A nanobody against a bacterial recombinase family protein

The target is a bacterial recombinase family protein, possibly a single domain of it, with the sequence: MLKYFIYCRKSTEEEERQILSIEAQLTELREYANREGLLIINEFTESKTAKEPGRPVFNQMVSEIEQGSAQDILAWNPDRLVRNSVDGGKIIYLVATGKIQSLKFPTLSK

The starting binder is a nanobody with the sequence: QVQLVETGGGLVQAGGSLRLSCAASGNSISDYIVGWYRQAPGKQRELVAAIWSSGSTIYADSVQGRFTISRDNAKNAVYLQMNSLTPEDTAVYFCNALLWASRGSDRVANYWGQGTQVTVSS

Predicted structure:
């Protein structure tokens, strides 16, 4: 059975109306996971400014994937998971080398 | 099904240039994230550069400013222009194509080429 992490992000710099609140992202992702029968191991939420060194919650999640705690990620859409080239490099490396097996984005599953 | 074939490797003197090509067949890779990776003997494979379907790019710090990744969707191909080469760039270079954001899929599509050797002599 595939083990998923949920990842949600909204920084203080992202006060745009098009960006769901953390609570809204969690609600939608939990409903999606229930509907699709996904096993959620943990939920990671990140609301800190992008100016702090890295994304500490994102980095924690990546470390846990590298340790084998989960191999799959559920996020609202790709830009919630990969916002910049540094984080994108980490994720695509993990996918390419088999540490991540599935990425699910409800905004793309219509 | 996607098959990737890398070409353009070879022997080059330090300070020289090479252009690697990754040609895809079987299916279009226009929606894929395509990356170049390299692996030197005794080392782990590392990401060198990647390009999204949008045209956005990333580069490893060690190649920033020297390498340029580009894509040509009409030719179903991705390229890596490598300038100012040093002996530390010596490695087998691999092309990888990922389709990670697909409709209702449990799995990403993940394809590798066989690699092309780049050797930079001092």
């Amino acid at each position: 059975m595939l083990k998923y992490f949920i990842y949600c992000r909204k920084s203080t710099e992202e006060e745009e109306r098009q960006i769901l609140s953390i609570e809204a992202q969690l609600t939608e992702l939990r409903e999606y996971a229930n509907r699709e029968g996904l096993l959620i191991i943990n939920e990671f939420t990140e609301s800190k400014t992008a100016k702090e060194p890295g994304r500490p919650v994102f980095n924690q999640m990546v470390s846990e994937i590298e340790q084998g705690s989960a191999q799959d990620i559920l996020a609202w859409n790709p830009d919630r998971l990969v916002r910049n080239s540094v984080d994108g490099g980490k994720i695509i490396y993990l996918v390419a080398t088999g540490k991540i097996q599935s990425l699910k984005f409800p905004t793309l599953s219509k | 099904q996607v098959q990737l074939v890398e070409t353009g490797g070879g022997l080059v003197q330090a300070g020289g240039s090479l252009r690697l090509s990754c040609a895809a067949s079987g299916n279009s890779i226009s929606d894929y994230i395509v990356g170049w990776y390299r692996q030197a003997p005794g080392k782990q494979r590392e990401l060198v550069a990647a390009i999204w379907s949008s045209g956005s790019t990333i580069y490893a710090d060690s190649v920033q400013g020297r390498f340029t990744i580009s894509r040509d969707n009409a030719k179903n191909a991705v390229y890596l222009q490598m300038n100012s080469l040093t002996p530390e760039d010596t490695a087998v270079y691999f092309c990888n194509a990922l389709l990670w954001a697909s409709r209702g899929s449990d799995r990403v599509a993940n394809y590798w080429g066989q690699g092309t050797q780049v050797t930079v002599s001092s």

Residues are numbered sequentially along each chain, without an antibody numbering scheme. Nothing here has been assayed: all structures and effects on binding are computed predictions.

The site centres on a helical stretch of the target bearing V82, S85, G88, G89, I92, Y93, V95 and A96, followed by a loop and a strand containing S102 and L103. The nanobody meets the helix with I33 of CDR1, W52 and I58 of CDR2, and framework residues Y37, R45, L47 and W112, while CDR3 spans helix and strand. Each mutant is compared with the template, the best design so far, which is initially the starting nanobody. Mutations are always in the binder.

The mutant V108->I alters a CDR3 valine that rests on target V95 and L103. Its predicted binding parallels that of the template, which is retained. Isoleucine keeps both contacts and adds target S102, but binder D106 loses its backbone hydrogen bond to that serine. The gain and loss may cancel.

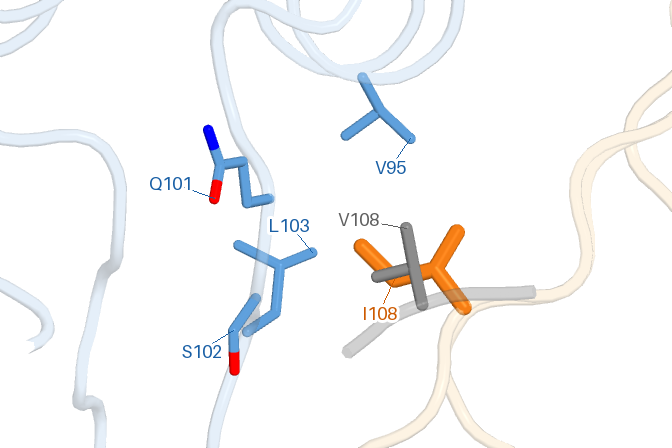
V108->I beside target V95, Q101, S102 and L103, with the old side chain gray, the new one orange and the target blue. The close-ups each come from a single predicted structure, whose polar contacts are dashed; only those that persist from model to model count as bonds in the text.

L98->K replaces a CDR3 leucine lying against target I92, V95 and A96. The expectation is that this weakens binding greatly. No reliable bound arrangement emerges, probably because these nonpolar neighbours offer nothing to compensate a buried charge.

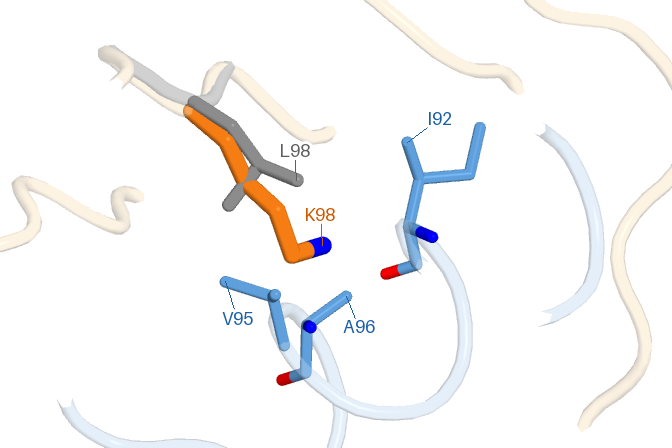
L98->K laid onto the template's pose, with target I92, V95 and A96.

L98->I/G104->V changes the same leucine and a CDR3 glycine that only grazes target K104 and S109. Once these mutations are made, the modelled interaction is strengthened, and the mutant becomes the template. Binder I98 keeps the leucine's partners, V104 makes no steady contact, and V108 gains target Q101. Both new residues are β-branched and may restrict the loop usefully, but their contributions cannot be separated.

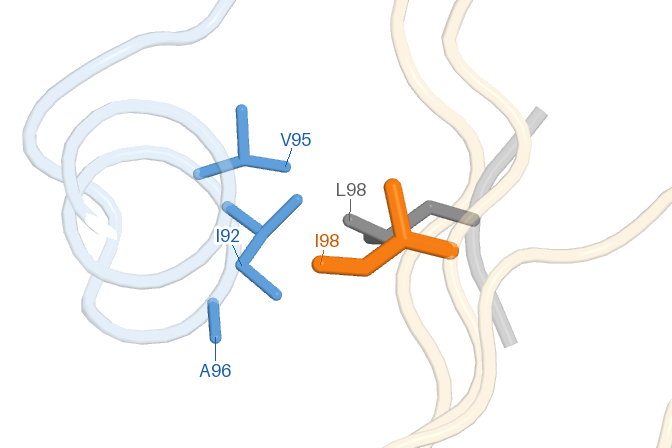
L98->I with target I92, V95 and A96.

In I98->L/S102->K/D106->Y, the isoleucine reverts, a CDR3 serine that brushes target L108 is replaced, and so is an aspartate that forms a salt bridge with target K104 and a backbone hydrogen bond with L103. Predicted binding falls far below the template's, and the complex cannot be placed with confidence. Since the starting design accommodates leucine at 98, the lost salt bridge or the added lysine is the likelier cause.

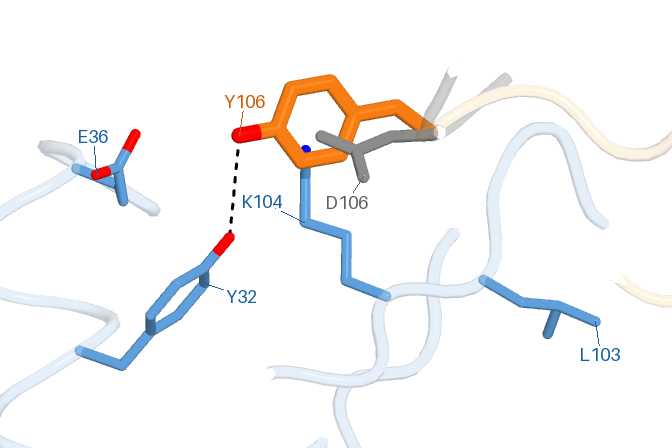
D106->Y with target Y32, E36, L103 and K104.

I33->V removes a methyl group from the CDR1 residue touching target I92. The prediction is that this strengthens binding, and the mutation is carried forward. Valine still reaches target I92, while binder W100 exchanges target I91 for P78 and F105, and binder A101 also gains P78. The smaller side chain may let CDR3 settle differently.

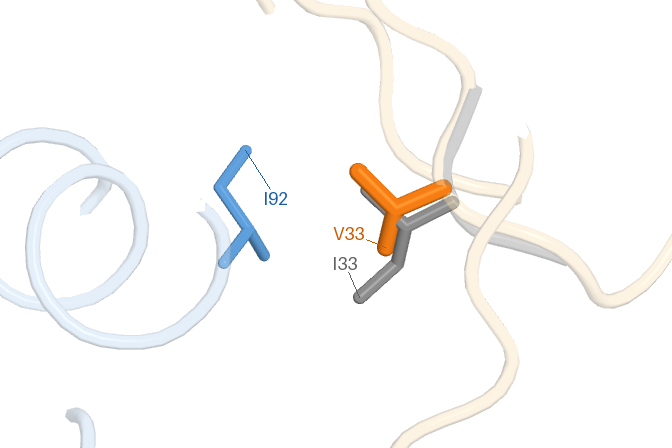
I33->V with target I92.

S56->V/W100->L alters a CDR2 serine at the edge of target S85 and the CDR3 tryptophan spanning target P78, V82, L103 and F105. With these mutations, the computed interaction is weakened. Binder V56 has no lasting contact, L100 touches only target V95 and L103, and D106 loses its backbone bond to target L103 and a salt bridge to K110. Reduced coverage by CDR3 may be responsible, although neither mutation is tested alone.

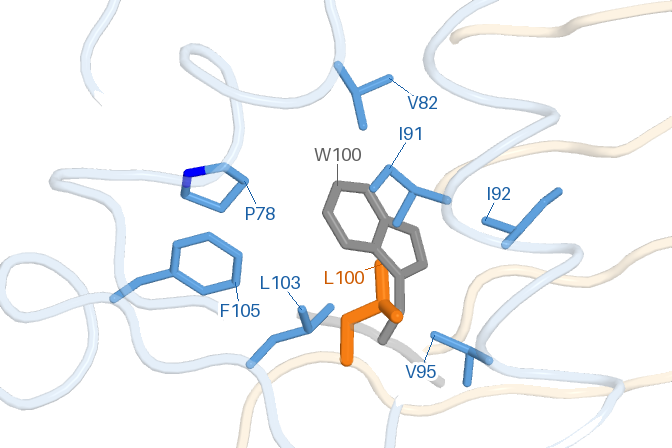
W100->L with target P78, V82, I91, I92, V95, L103 and F105.

V108->L replaces the valine that now packs against target V95, Q101 and L103 and shares a backbone hydrogen bond with Q101. The mutant is predicted to underperform the template. Leucine preserves all of this and adds target S102, but binder W100 shifts from target P78 and F105 to I92, and A101 also leaves P78. In this loop, the longer side chain seems to gain locally at its neighbours' expense.

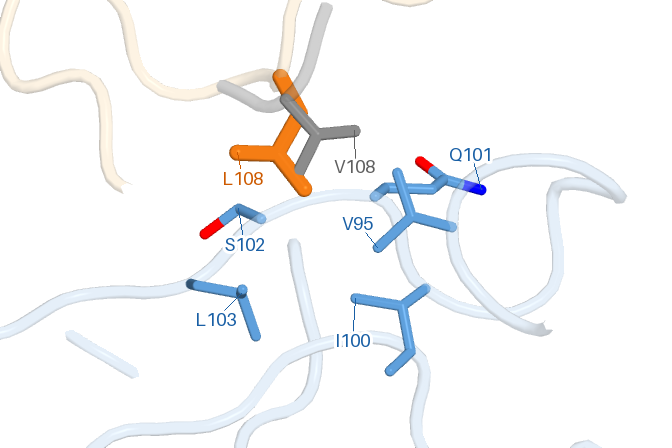
V108->L with target V95, I100, Q101, S102 and L103.

R103->S/D106->W changes a CDR3 arginine lying on target L108 and the aspartate paired with target K104 and K110. Binding is expected to weaken sharply. Binder S103 contacts target S109, while W106 meets target L2 and forms a backbone hydrogen bond to S102. Both salt bridges disappear, and the new packing probably fails to repay them.

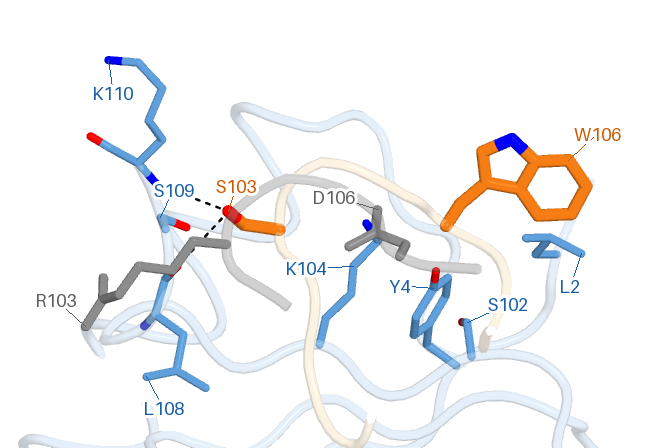
D106->W and R103->S, with the old binder laid onto the new pose and target L2, Y4, S102, K104, L108, S109 and K110 drawn.

W100->L/A101->P/V108->L changes three CDR3 residues: the tryptophan on target P78, V82, L103 and F105, the alanine on P78 and F105, and the valine on V95, Q101 and L103. Together they strengthen the predicted interaction, giving a new template. Binder L100 rests on target V82, P101 makes only glancing contact, and L108 covers target V95, S102 and L103. Elsewhere, binder V104 gains target P106 and L108, W52 hydrogen-bonds to the backbone of target V82, and D106 releases target L103 and K104.

Both leucines appeared earlier in mutants predicted to bind less well, so their value seems to depend on context. Proline may favor a loop shape that suits them, but no mutant isolates its effect.

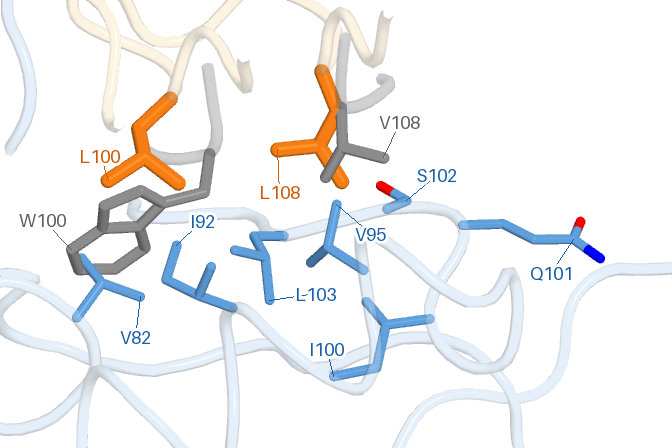
V108->L and W100->L with target V82, I92, V95, I100, Q101, S102 and L103.

N110->D alters the CDR3 asparagine that hydrogen-bonds to the backbone of target V95 and A96. Modelled binding is poorer than the template's. Aspartate scarcely touches either residue, and binder V104 loses its hold on target P106, L108 and S109. The likely reason is that an amide can donate hydrogen bonds to carbonyl oxygens at the end of a helix, whereas a carboxylate cannot and is repelled by them.

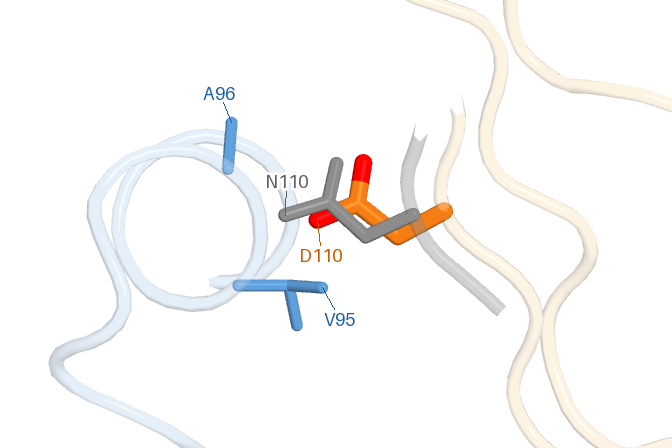
N110->D with target V95 and A96.

L108->P replaces the binder leucine covering target V95, S102 and L103. The prediction is that it weakens binding. Proline retains only target V95, and binder V104 again loses its contacts at target P106, L108 and S109, although D106 returns to L103 and K104. The compact ring probably cannot bridge helix and strand.

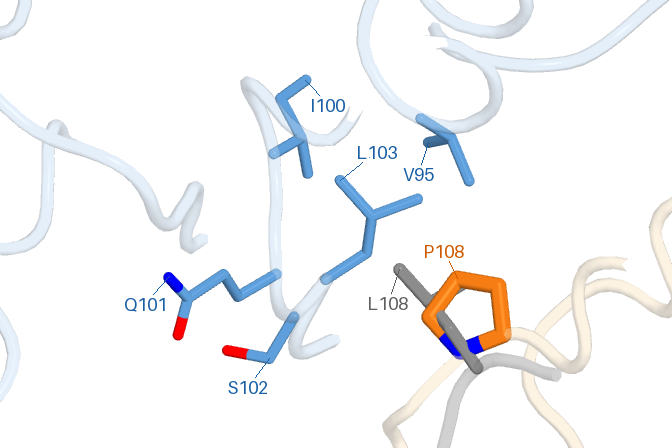
L108->P with target V95, I100, Q101, S102 and L103.

L108->R puts a long, charged side chain in place of the same leucine between target V95 and L103. Once it is made, the computed interaction is severely undermined. The nanobody adopts a different pose, with arginine hydrogen-bonding to the backbone of target I100 and Q101. These bonds appear to be a poor substitute for nonpolar packing.

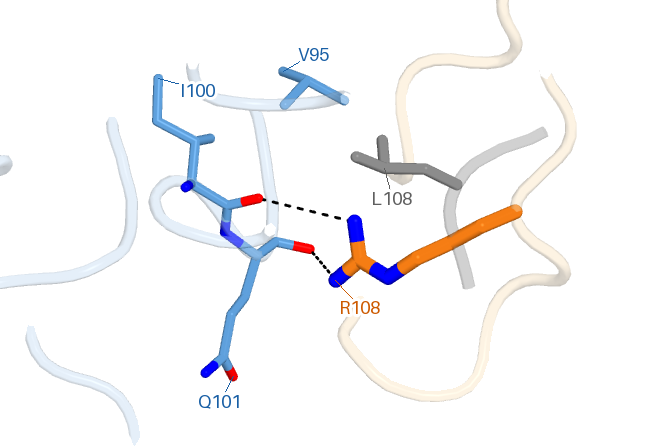
L108->R, with the old binder laid onto the new pose and target V95, I100 and Q101 drawn.

T57->I/I98->T/S102->A changes the isoleucine on target I92, V95 and A96, along with two peripheral residues: a CDR2 threonine near target S85 and the serine near target L108 and S109. Predicted binding lags far behind the template's. Binder I57 and A102 make little or no contact, T98 only skims target V95, and V104 loses its backbone bond to target S109. The smaller, more polar residue at 98 is the leading suspect.

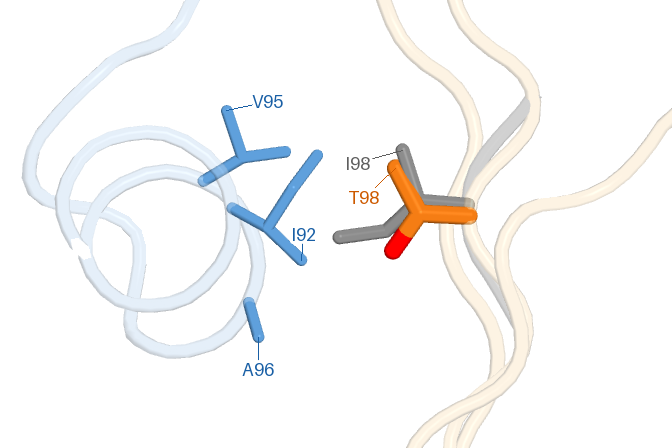
I98->T with target I92, V95 and A96.

L100->V/S102->T/N110->E alters the leucine on target V82, the same peripheral serine, and the asparagine bonded to target V95 and A96. Binding is expected to be much weaker, and no dependable pose is found. Glutamate plausibly shares aspartate's difficulty at 110, and valine may fall short of target V82, but the effects are confounded.

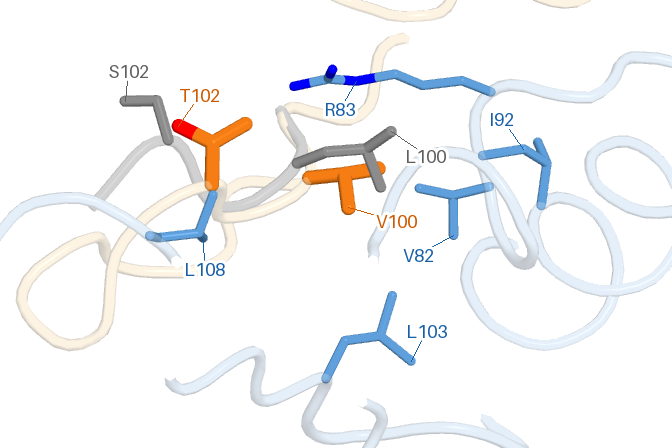
L100->V and S102->T laid onto the template's pose, with target V82, R83, I92, L103 and L108.

V33->L/L100->Q changes the residues that touch target I92 and V82, respectively. With both in place, the predicted interaction deteriorates greatly and the binding geometry becomes uncertain. Leucine may crowd a position where valine was preferred to isoleucine, while glutamine brings a polar amide to a nonpolar contact.

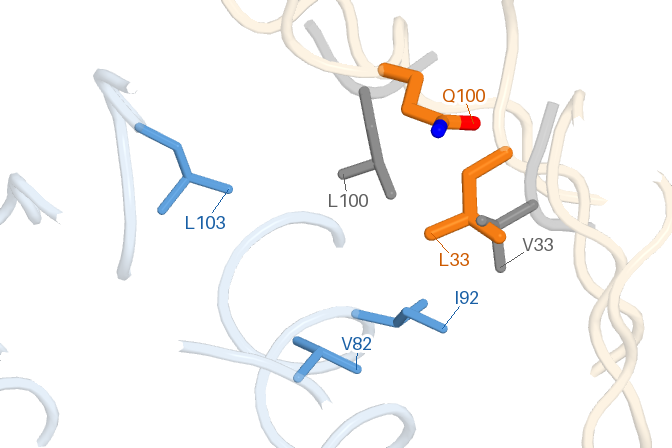
L100->Q and V33->L with target V82, I92 and L103.

I98->D/L108->N/N110->M replaces three residues that converge on target V95 and also reach target I92, A96, S102 and L103. The mutant is predicted to bind far less well than the template, with no convincing placement on the target. The chemistry appears inverted: two hydrophobic residues become polar, and a hydrogen-bond donor becomes hydrophobic.

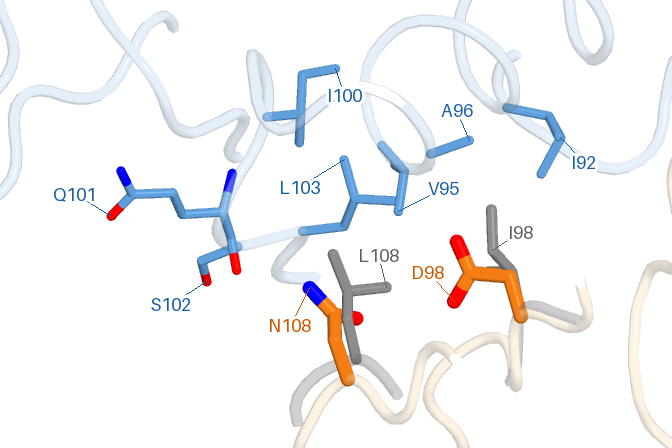
L108->N and I98->D laid onto the template's pose, with target I92, V95, A96, I100, Q101, S102 and L103.

I98->S/P101->Y/V104->Y changes the isoleucine on the target helix, the proline lightly touching target L103 and L108, and the valine that packs against target Y32, P106 and L108 and shares a backbone bond with S109. A large loss of binding is predicted. Binder Y101 finds target P78, F105 and L108, but S98 hardly reaches the helix and Y104 has no stable contact. One new aromatic contact surface apparently cannot replace two established anchors.

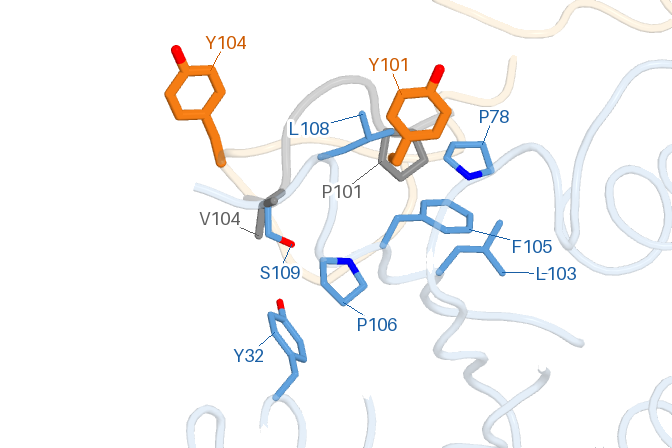
P101->Y and V104->Y with target Y32, P78, L103, F105, P106, L108 and S109.

R103->Y/V104->W alters the arginine that skirts target L108, S109 and K110, and the valine seated among target Y32, P106 and L108. Once these mutations are made, the modelled interaction is weakened. Binder Y103 packs against target K110, but W104 finds no consistent partner. As with tyrosine, the ring may be too large for the valine's niche.

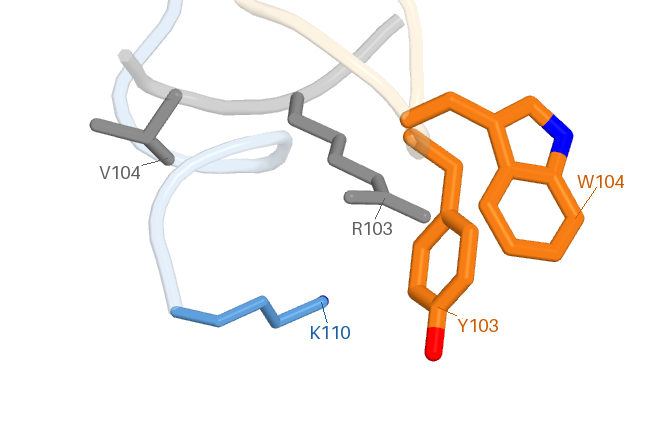
V104->W and R103->Y, with the old binder laid onto the new pose and target K110 drawn.

The best design carries I33->V/L98->I/W100->L/A101->P/G104->V/V108->L. It is predicted to bind far better than the starting nanobody, through a confidently modelled interface, and has the sequence: QVQLVETGGGLVQAGGSLRLSCAASGNSISDYVVGWYRQAPGKQRELVAAIWSSGSTIYADSVQGRFTISRDNAKNAVYLQMNSLTPEDTAVYFCNAILLPSRVSDRLANYWGQGTQVTVSS

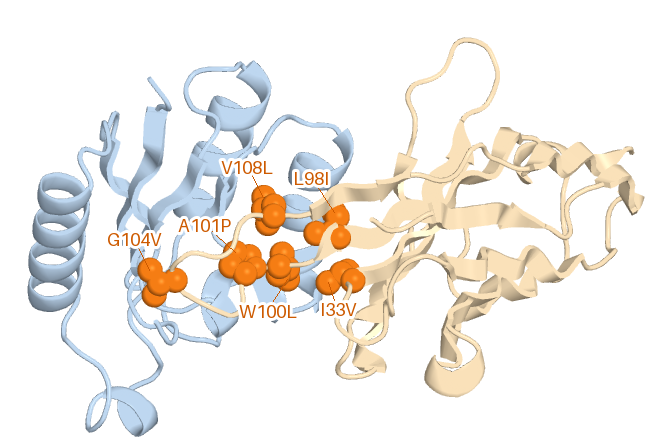
The whole final complex, with the target pale blue, the binder pale orange and the side chains that differ from the start as orange spheres.

The predictions favor a binder that covers the target's nonpolar helix and adjoining strand with moderately sized aliphatic side chains. These are isoleucine at 98 against target I92, V95 and A96, valine at 33 against target I92, and valine at 104 against target Y32, P106 and L108. Leucines at 100 and 108 cover target V82 and the V95 to L103 patch, but are favored only as a set with P101. Binder N110 supplies an amide to the backbone of target V95 and A96. Binder Y37, R45, W52, I58 and W112 complete the grip on the helix, though none was varied.

The predictions disfavor charge at binder positions 98 and 108, proline at 108, and an acid at 110. Less certainly, because these changes came in combination, they also argue against small polar residues at 98, leucine at 33, glutamine at 100, and aromatic rings at 104 or 106. CDR3 mutations are best judged together, since a contact gained at one position often accompanies a loss at another.